Side-chain replacements in a nanobody against a HicA-like toxin

The target is a bacterial HicA-like toxin, the toxic partner in a HicAB toxin-antitoxin system. The site spans several strands, a loop and a neighboring helical surface.

Target sequence: MGKIEKTLDSVLRGTSDANISFKDLCKLLKTLGFTERVRGDHFIYTKPQIEEILNIQPIGALAKAYQVKQVRTVILKYKLGNFHGS

Starting nanobody: QWQLVESGGGLVQAGGSLRLSCTASGFTLSRYTNGWYRQTAGNEREWVAFIFRDGFTIYADSVKGRFTISRDNAKNTVYLQMNSLKPEDTAVYYCATQENSEDSGIGILSYWGQGTPVTVSS

In silico complex, binder last:
Amino acid sequence: MGKIEKTLDSVLRGTSDANISFKDLCKLLKTLGFTERVRGDHFIYTKPQIEEILNIQPIGALAKAYQVKQVRTVILKYKLGNFHGS
Amino acid sequence: QWQLVESGGGLVQAGGSLRLSCTASGFTLSRYTNGWYRQTAGNEREWVAFIFRDGFTIYADSVKGRFTISRDNAKNTVYLQMNSLKPEDTAVYYCATQENSEDSGIGILSYWGQGTPVTVSS
């Protein structure tokens, strides 16, 4: 299982939200097709056909747990965790 | 009661300009991130521009350089200045505000206006 797949699994399981690497979360979002825009510590992610705009911030090397939950909600709502087609 | 009311839409020729306004009542816009979306016929709504609490702005690639979002906190109003309009900008434009602003995240939009139609003729 690759690092992106491990990150996705950790986000989806929801048991490690306070312990998700910020860099890994950013890589996951880009792999899922989000466009990244950065200002200061705001990392903003947008994707066509997705209404939500995700704004994540680091706390040290980790993502904030609240924002991991928001990312999980969007991944589940738009079924992005299975991006191989059905 | 919390409301967003858009205005300023209409018919304009290609190359022209329009300024959309979105006035909030019942809450203070500047406590939240505010933005504009649009919906063209047969498509999902797409985001156009956002302004964050600290004044940072982002734009969809299709409008960058032509559209400008701004906010007047004293009037509790957010604006979208649309220049160099093209027929593909034809859409219903919606103002939106994210309710959960204090954690600096923009995950879930809470309030939407009724929309203001914009038609750009060729």
């Amino acid at each position: 299982m690759g690092k992106i797949e491990k990150t996705l699994d950790s986000v989806l399981r929801g048991t490690s939200d306070a312990n998700i690497s910020f860099k890994d979360l950013c890589k996951l979002l880009k792999t899922l097709g989000f466009t990244e825009r950065v200002r200061g510590d705001h990392f903003i992610y947008t994707k066509p056909q997705i209404e939500e705009i995700l704004n994540i911030q680091p706390i040290g090397a980790l993502a904030k747990a609240y924002q991991v939950k928001q990312v999980r909600t969007v991944i589940l709502k738009y079924k992005l965790g299975n991006f191989h087609g059905s | 009661q919390w409301q967003l009311v858009e205005s300023g839409g209409g018919l304009v020729q290609a190359g022209g300009s329009l300024r959309l306004s979105c006035t909030a009542s019942g809450f203070t816009l500047s406590r939240y991130t505010n933005g504009w979306y649009r919906q063209t016929a047969g498509n999902e709504r797409e985001w156009v521009a956002f302004i964050f609490r600290d004044g940072f702005t982002i734009y969809a690639d299709s409008v960058k350089g032509r559209f400008t979002i701004s906010r007047d906190n004293a009037k509790n109003t957010v604006y979208l200045q649309m220049n160099s309009l093209k027929p593909e900008d034809t859409a219903v434009y919606y103002c939106a505000t994210q309710e959960n602003s204090e954690d600096s995240g923009i995950g879930i939009l809470s309030y939407w206006g009724q929309g203001t139609p914009v038609t750009v003729s060729s």

All structures and changes in binding described here are computed, with no measurement to confirm them. Residues are numbered sequentially along each chain, not by an antibody scheme.

At the start, the nanobody's framework holds target Glu51 through Tyr37 and Arg45, and meets target Arg37 through Trp47 and Asp61. CDR2 lays hydrophobic side chains over target Ile44 and Ile53, while CDR3 reaches target Asn55 and Tyr66. Each round modifies the working design, meaning the best nanobody so far.

Round 1 tries Asn100Met in CDR3, where the asparagine hydrogen-bonds to Tyr66 on a target helix. The variant ranks worse and is dropped. It cannot be placed reliably on the target, but a plausible reason is that methionine cannot replace the amide's polar contact.

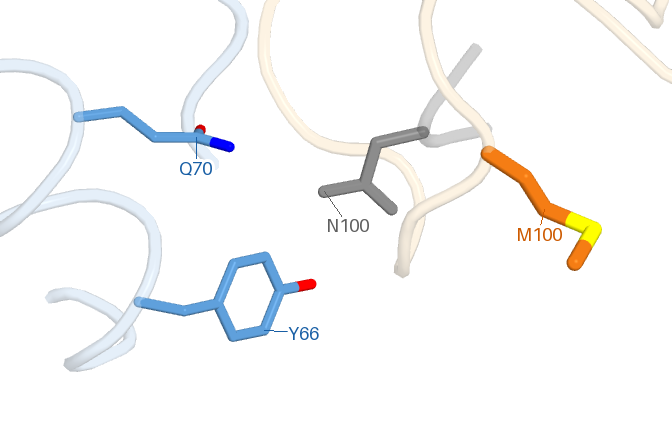
Asn100Met near target Tyr66 and Gln70, with the old side chain gray, the new one orange and target residues blue. Only one of the repeated predictions is pictured each time, with dashes for its possible hydrogen bonds; the discussion ignores those that don't recur across predictions.

Round 2 pairs Gly107Leu with Leu109Trp in CDR3. The glycine grazes target Glu52, Ile53 and Gln70, and Leu109 has no lasting partner. The ranking hardly moves, so neither is kept. Leu107 packs against target Ile53 and pairs with its backbone, while Trp109 only brushes Glu51. Other CDR3 contacts rearrange and the bond to target Tyr66 goes, so gains and losses may cancel.

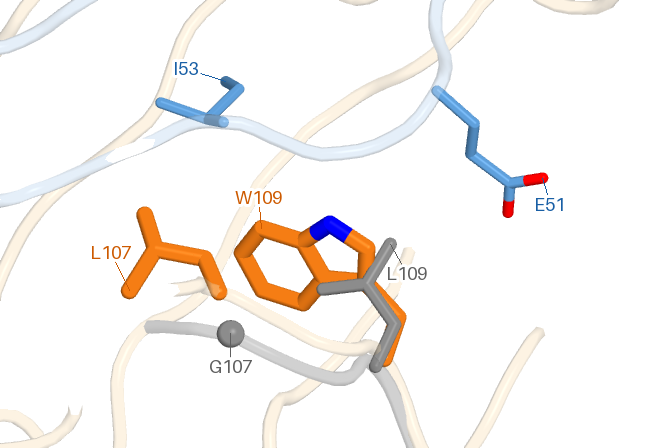
Gly107Leu and Leu109Trp beside target Glu51 and Ile53, with the old binder overlaid on the new pose.

Round 3 combines Phe52Asn in CDR2 with Asn100Asp. The phenylalanine rests on target strand residues Ile44 and Asn55, and Asn100 bonds to Tyr66. The pair underperforms in silico and is discarded. No trustworthy pose emerges, and this round alone cannot separate the two replacements.

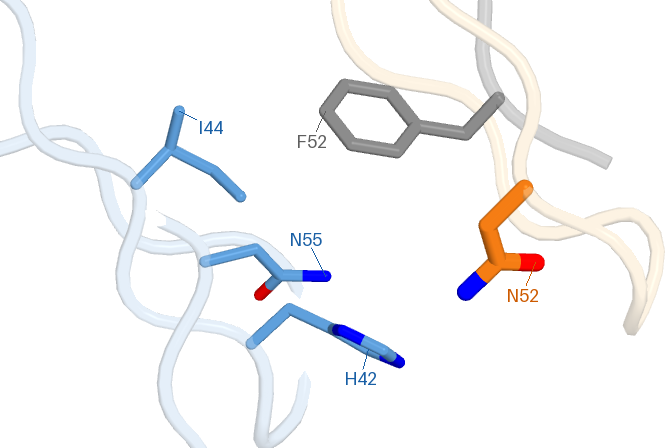
Phe52Asn with target His42, Ile44 and Asn55.

Round 4 makes Phe52Tyr, over the same Ile44 and Asn55, and Thr57Gln, at a CDR2 residue that skims target Arg39. Together they are predicted to impair binding, and the starting design stands. The placement is uncertain; a hydroxyl may be awkward in that packing, but the glutamine could also be responsible.

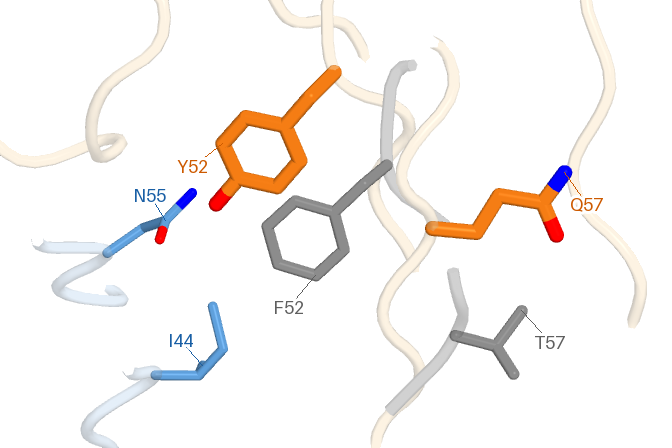
Phe52Tyr and Thr57Gln with target Ile44 and Asn55.

Round 5 tests Asn100Asp alone, putting a charge on the partner of target Tyr66. It ranks better and becomes the working design. The nanobody shifts, Asp100 hydrogen-bonds to target Gln70, and binder Gln98 packs against target Ile53 and bonds to its backbone. These gains apparently outweigh losses that include the salt bridge from Asp61 to target Arg37. A carboxylate is a good acceptor for a glutamine amide, and the result points to Phe52Asn as the liability in round 3.

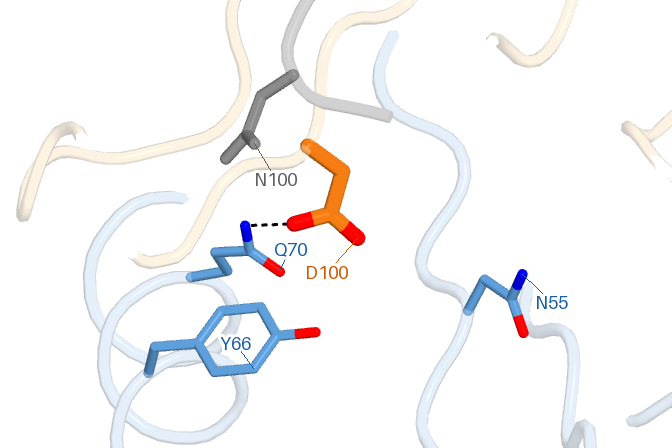
Asn100Asp with target Asn55, Tyr66 and Gln70.

Round 6 joins Phe52Tyr to Gln98Phe in CDR3. Phe52 now covers target Ile44, Ile53 and Asn55, and Gln98 holds the Ile53 backbone. The variant ranks far worse and is set aside. There is no dependable model of the complex, though a phenylalanine side chain cannot make that hydrogen bond, and the tyrosine may add its own cost.

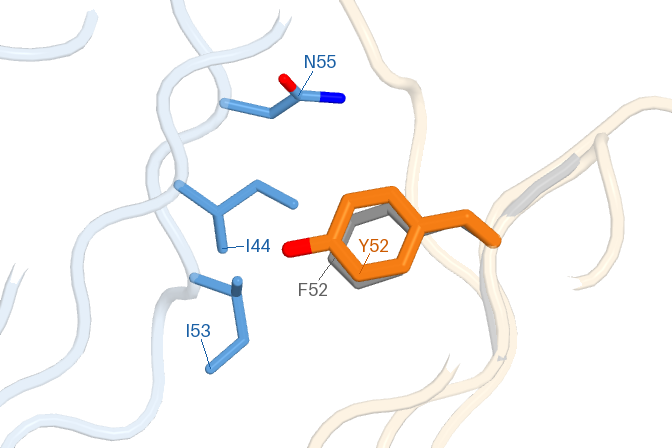
Phe52Tyr overlaid on the earlier pose, with target Ile44, Ile53 and Asn55.

Round 7 brings Ile58His in CDR2 and Asp100Leu. The isoleucine leans on target Arg37, and the aspartate bonds to Gln70. This pair is predicted to impair binding severely and is not kept. The pose is unresolved, but leucine forfeits a polar contact and histidine may sit poorly beside arginine.

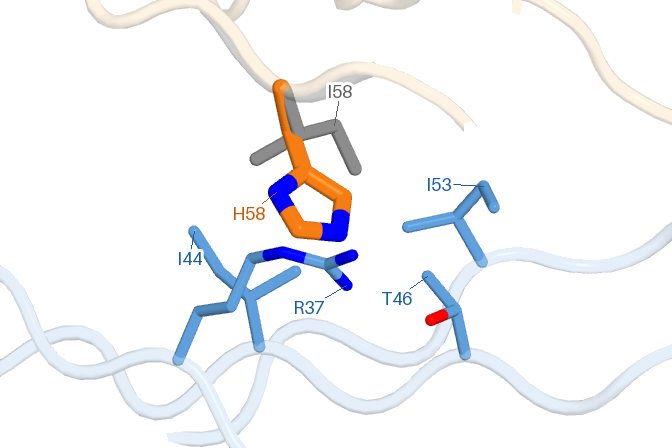
Ile58His overlaid on the earlier pose, with target Arg37, Ile44, Thr46 and Ile53.

Round 8 introduces Asp54Glu in CDR2 and Ile108Leu in CDR3. Asp54 has no stable target contact, while Ile108 lies against target Glu52 and Gln70. The variant outperforms the working design in silico, and both replacements carry forward. Glu54 reaches target His42, Leu108 keeps the same partners, binder Phe56 adds packing on His42, and the Thr57 backbone bonds to target Arg39. Glutamate's extra methylene may help seat CDR2, although neither replacement is tested alone.

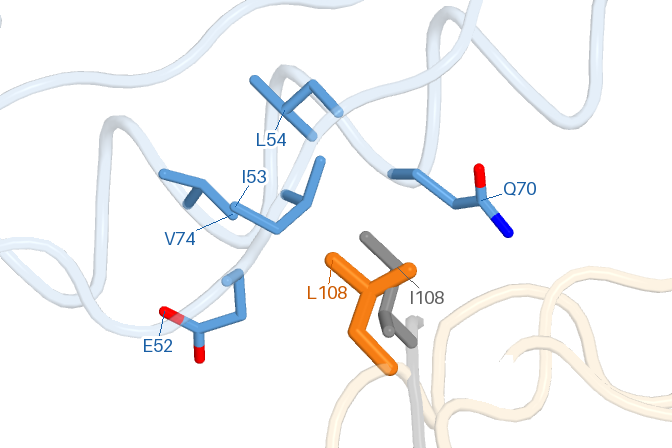
Ile108Leu with target Glu52, Ile53, Leu54, Gln70 and Val74.

Round 9 tries Ile106Thr, where CDR3 rests on Thr73 of the target's helical surface. Predicted binding is essentially unchanged, and isoleucine stays. The threonine's backbone hydrogen-bonds to Thr73, perhaps an even trade for the packing.

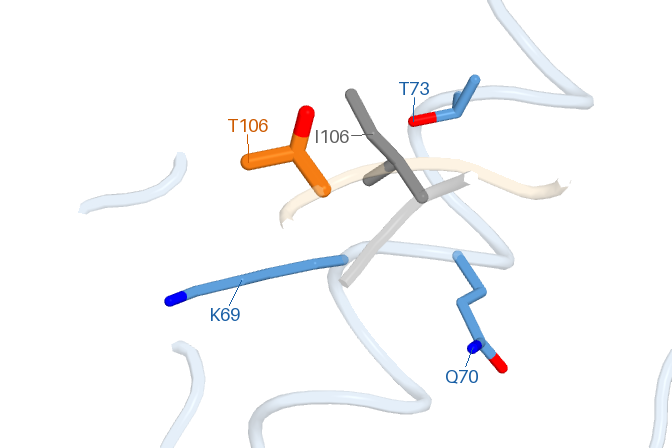
Ile106Thr with target Lys69, Gln70 and Thr73.

Round 10 makes Phe52Asp, replacing the ring over target Ile44, Ile53 and Asn55. It ranks worse, so phenylalanine remains. The aspartate merely grazes target His42 and Asn55; a short, charged side chain is probably poor cover for two isoleucines.

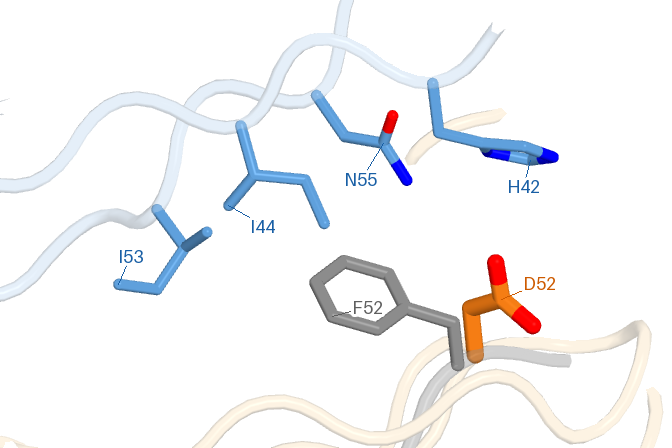
Phe52Asp with target His42, Ile44, Ile53 and Asn55.

Round 11 combines Phe50Leu and Phe56Thr in CDR2. Phe50 sits on target Ile53, and Phe56 spans Arg39, His42 and Ile44. The combination underperforms in silico and is dropped. In a shifted pose, Leu50 still meets Ile53, but Thr56 only brushes Arg39. Lost aromatic surface is the likely cost, though it cannot be assigned to one position.

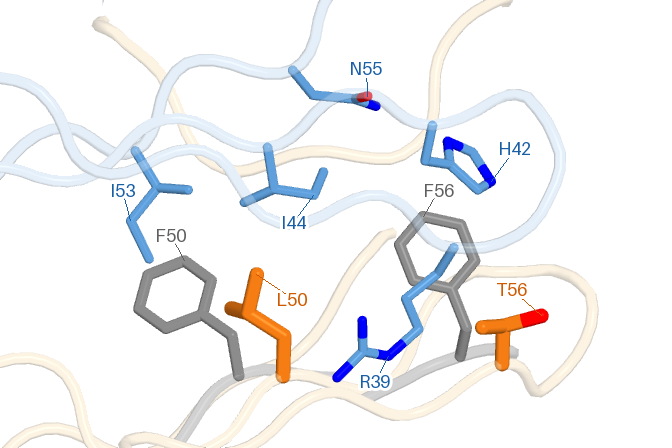
Phe56Thr and Phe50Leu with target Arg39, His42, Ile44, Ile53 and Asn55.

Round 12 tests Asp100Gly, at a residue now in only light contact with target Asn55, Tyr66 and Gln70. The replacement is predicted to impair binding and is rejected. Glycine finds no steady partner and the nanobody moves. Binder Asp103 gains a salt bridge to target Lys64, but Thr57 and Gln98 lose their hydrogen bonds. Aspartate may therefore help position CDR3 even when it touches little.

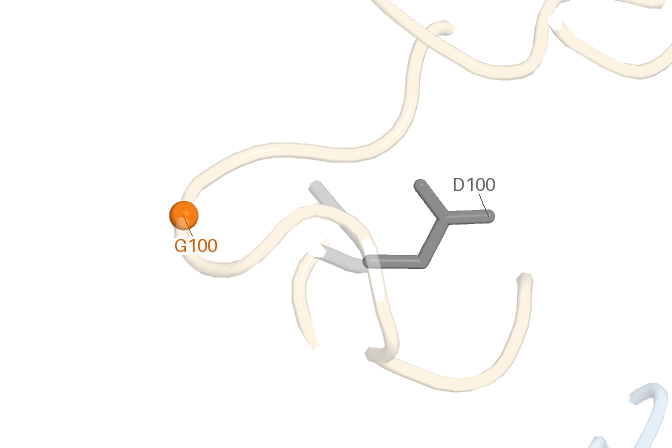
Asp100Gly, with the old binder overlaid on the new pose and no target residue close enough to draw.

Round 13 makes Gln98Asp, at the side chain bonded to the backbone of target Ile53. The design ranks worse, and glutamine is retained. Asp98 loses steady contact and the pose shifts. Aspartate is shorter, lacks the amide's donor and brings negative charge near target Glu51 and Glu52, any of which could matter.

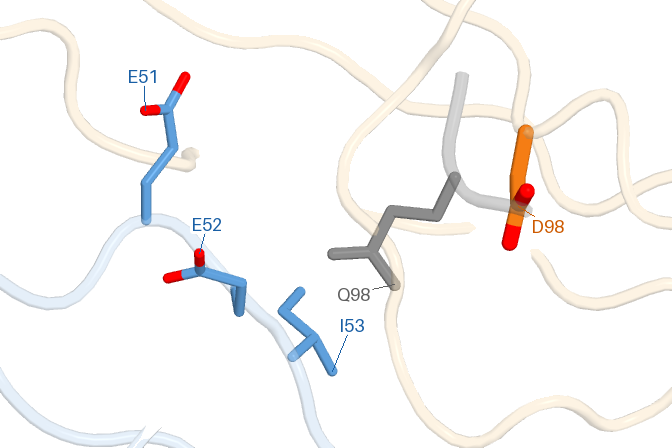
Gln98Asp with target Glu51, Glu52 and Ile53.

Round 14 tries Ile106Trp, again at the contact with target Thr73. It ranks about level with the working design and is not adopted. The tryptophan makes no persistent contact, suggesting that packing here contributes little.

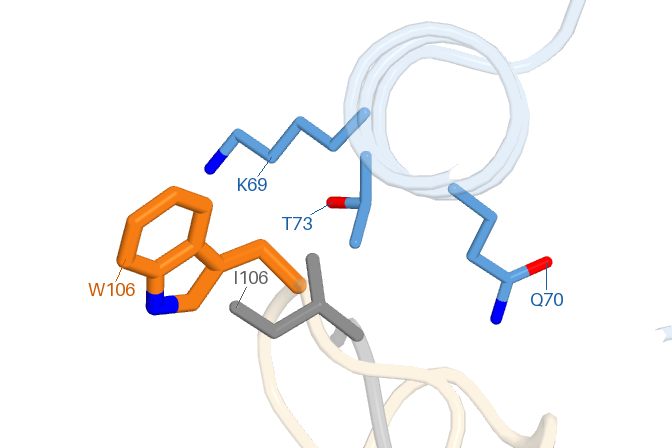
Ile106Trp with target Lys69, Gln70 and Thr73.

Round 15 introduces Thr33Ser in CDR1, at a residue with no steady target contact. It is predicted to improve binding greatly and joins the working design. Serine has no steady contact either, but binder Arg53 now hydrogen-bonds to target Tyr66, and Ile58 regains target Ile53. Removing a methyl group may let neighboring CDR2 settle, though the contacts do not fully explain so large a gain.

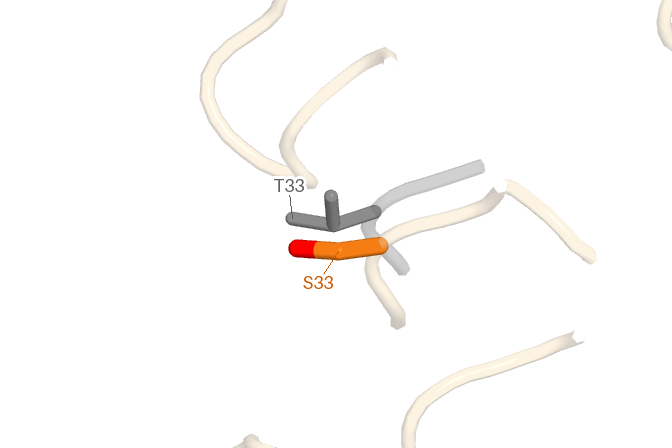
Thr33Ser, with no target residue close enough to draw.

Round 16 combines Phe52Asp and Ile106Thr. Phe52 still covers target Ile44, Ile53 and Asn55, while Ile106 skims Lys69, Gln70 and Thr73. The variant ranks far worse and is discarded. Asp52 hydrogen-bonds to target His42 and Asn55, and the Thr106 backbone to Thr73, but Arg53 loses target Tyr66 and the packing over the target isoleucines is disrupted. Rounds 9 and 10 implicate the aspartate, whose new bonds seem unable to replace the ring.

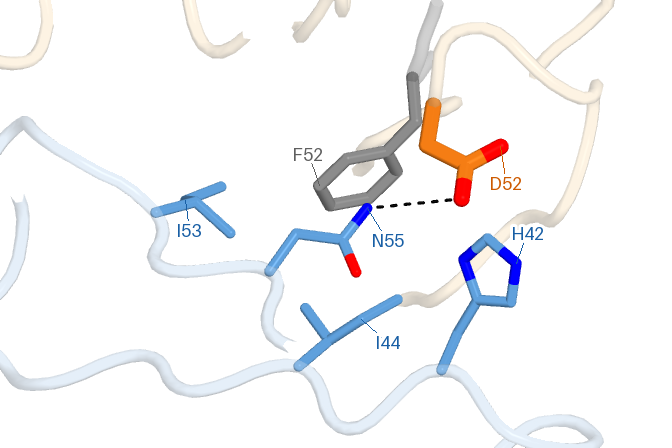
Phe52Asp with target His42, Ile44, Ile53 and Asn55.

The best design is that of round 15, which carries Thr33Ser, Asp54Glu, Asn100Asp and Ile108Leu. It ranks far better than the start, and its interface is modelled with confidence.

Final nanobody: QWQLVESGGGLVQAGGSLRLSCTASGFTLSRYSNGWYRQTAGNEREWVAFIFREGFTIYADSVKGRFTISRDNAKNTVYLQMNSLKPEDTAVYYCATQEDSEDSGIGLLSYWGQGTPVTVSS

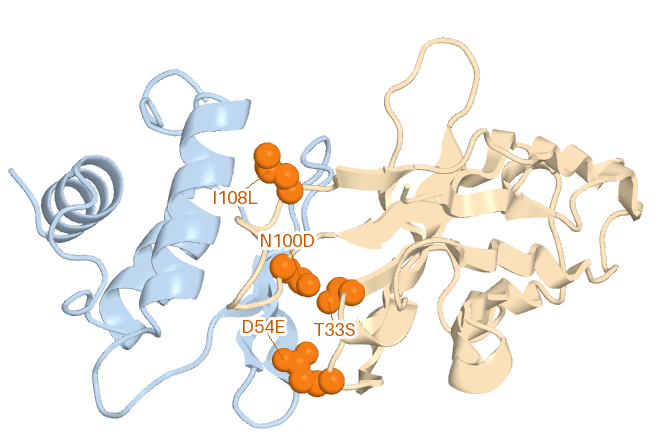
The final complex, with the target pale blue, the binder pale orange and side chains that differ from the start as orange spheres.

The predictions favor a binder that covers target Ile44 and Ile53 with hydrophobic side chains. Phe52 has the strongest support, flanked by Trp47, Phe50, Phe56 and Ile58. Framework Tyr37, Arg45 and Trp112 surround target Glu51, though they are never varied. In CDR3, the preference is for glutamine at 98, to reach the target Ile53 backbone, and aspartate at 100, near target Gln70. A small serine at 33 is favored, as are Glu54 and Leu108 taken together, while position 106 tolerates quite different side chains.

The predictions argue against small polar residues at 52, aspartate at 98, methionine or glycine at 100, and removing the rings at 50 and 56 together. Tyrosine at 52 is also suspect, although it is only tried alongside other replacements. On this target, extra hydrogen bonds appear most useful when the hydrophobic center stays covered.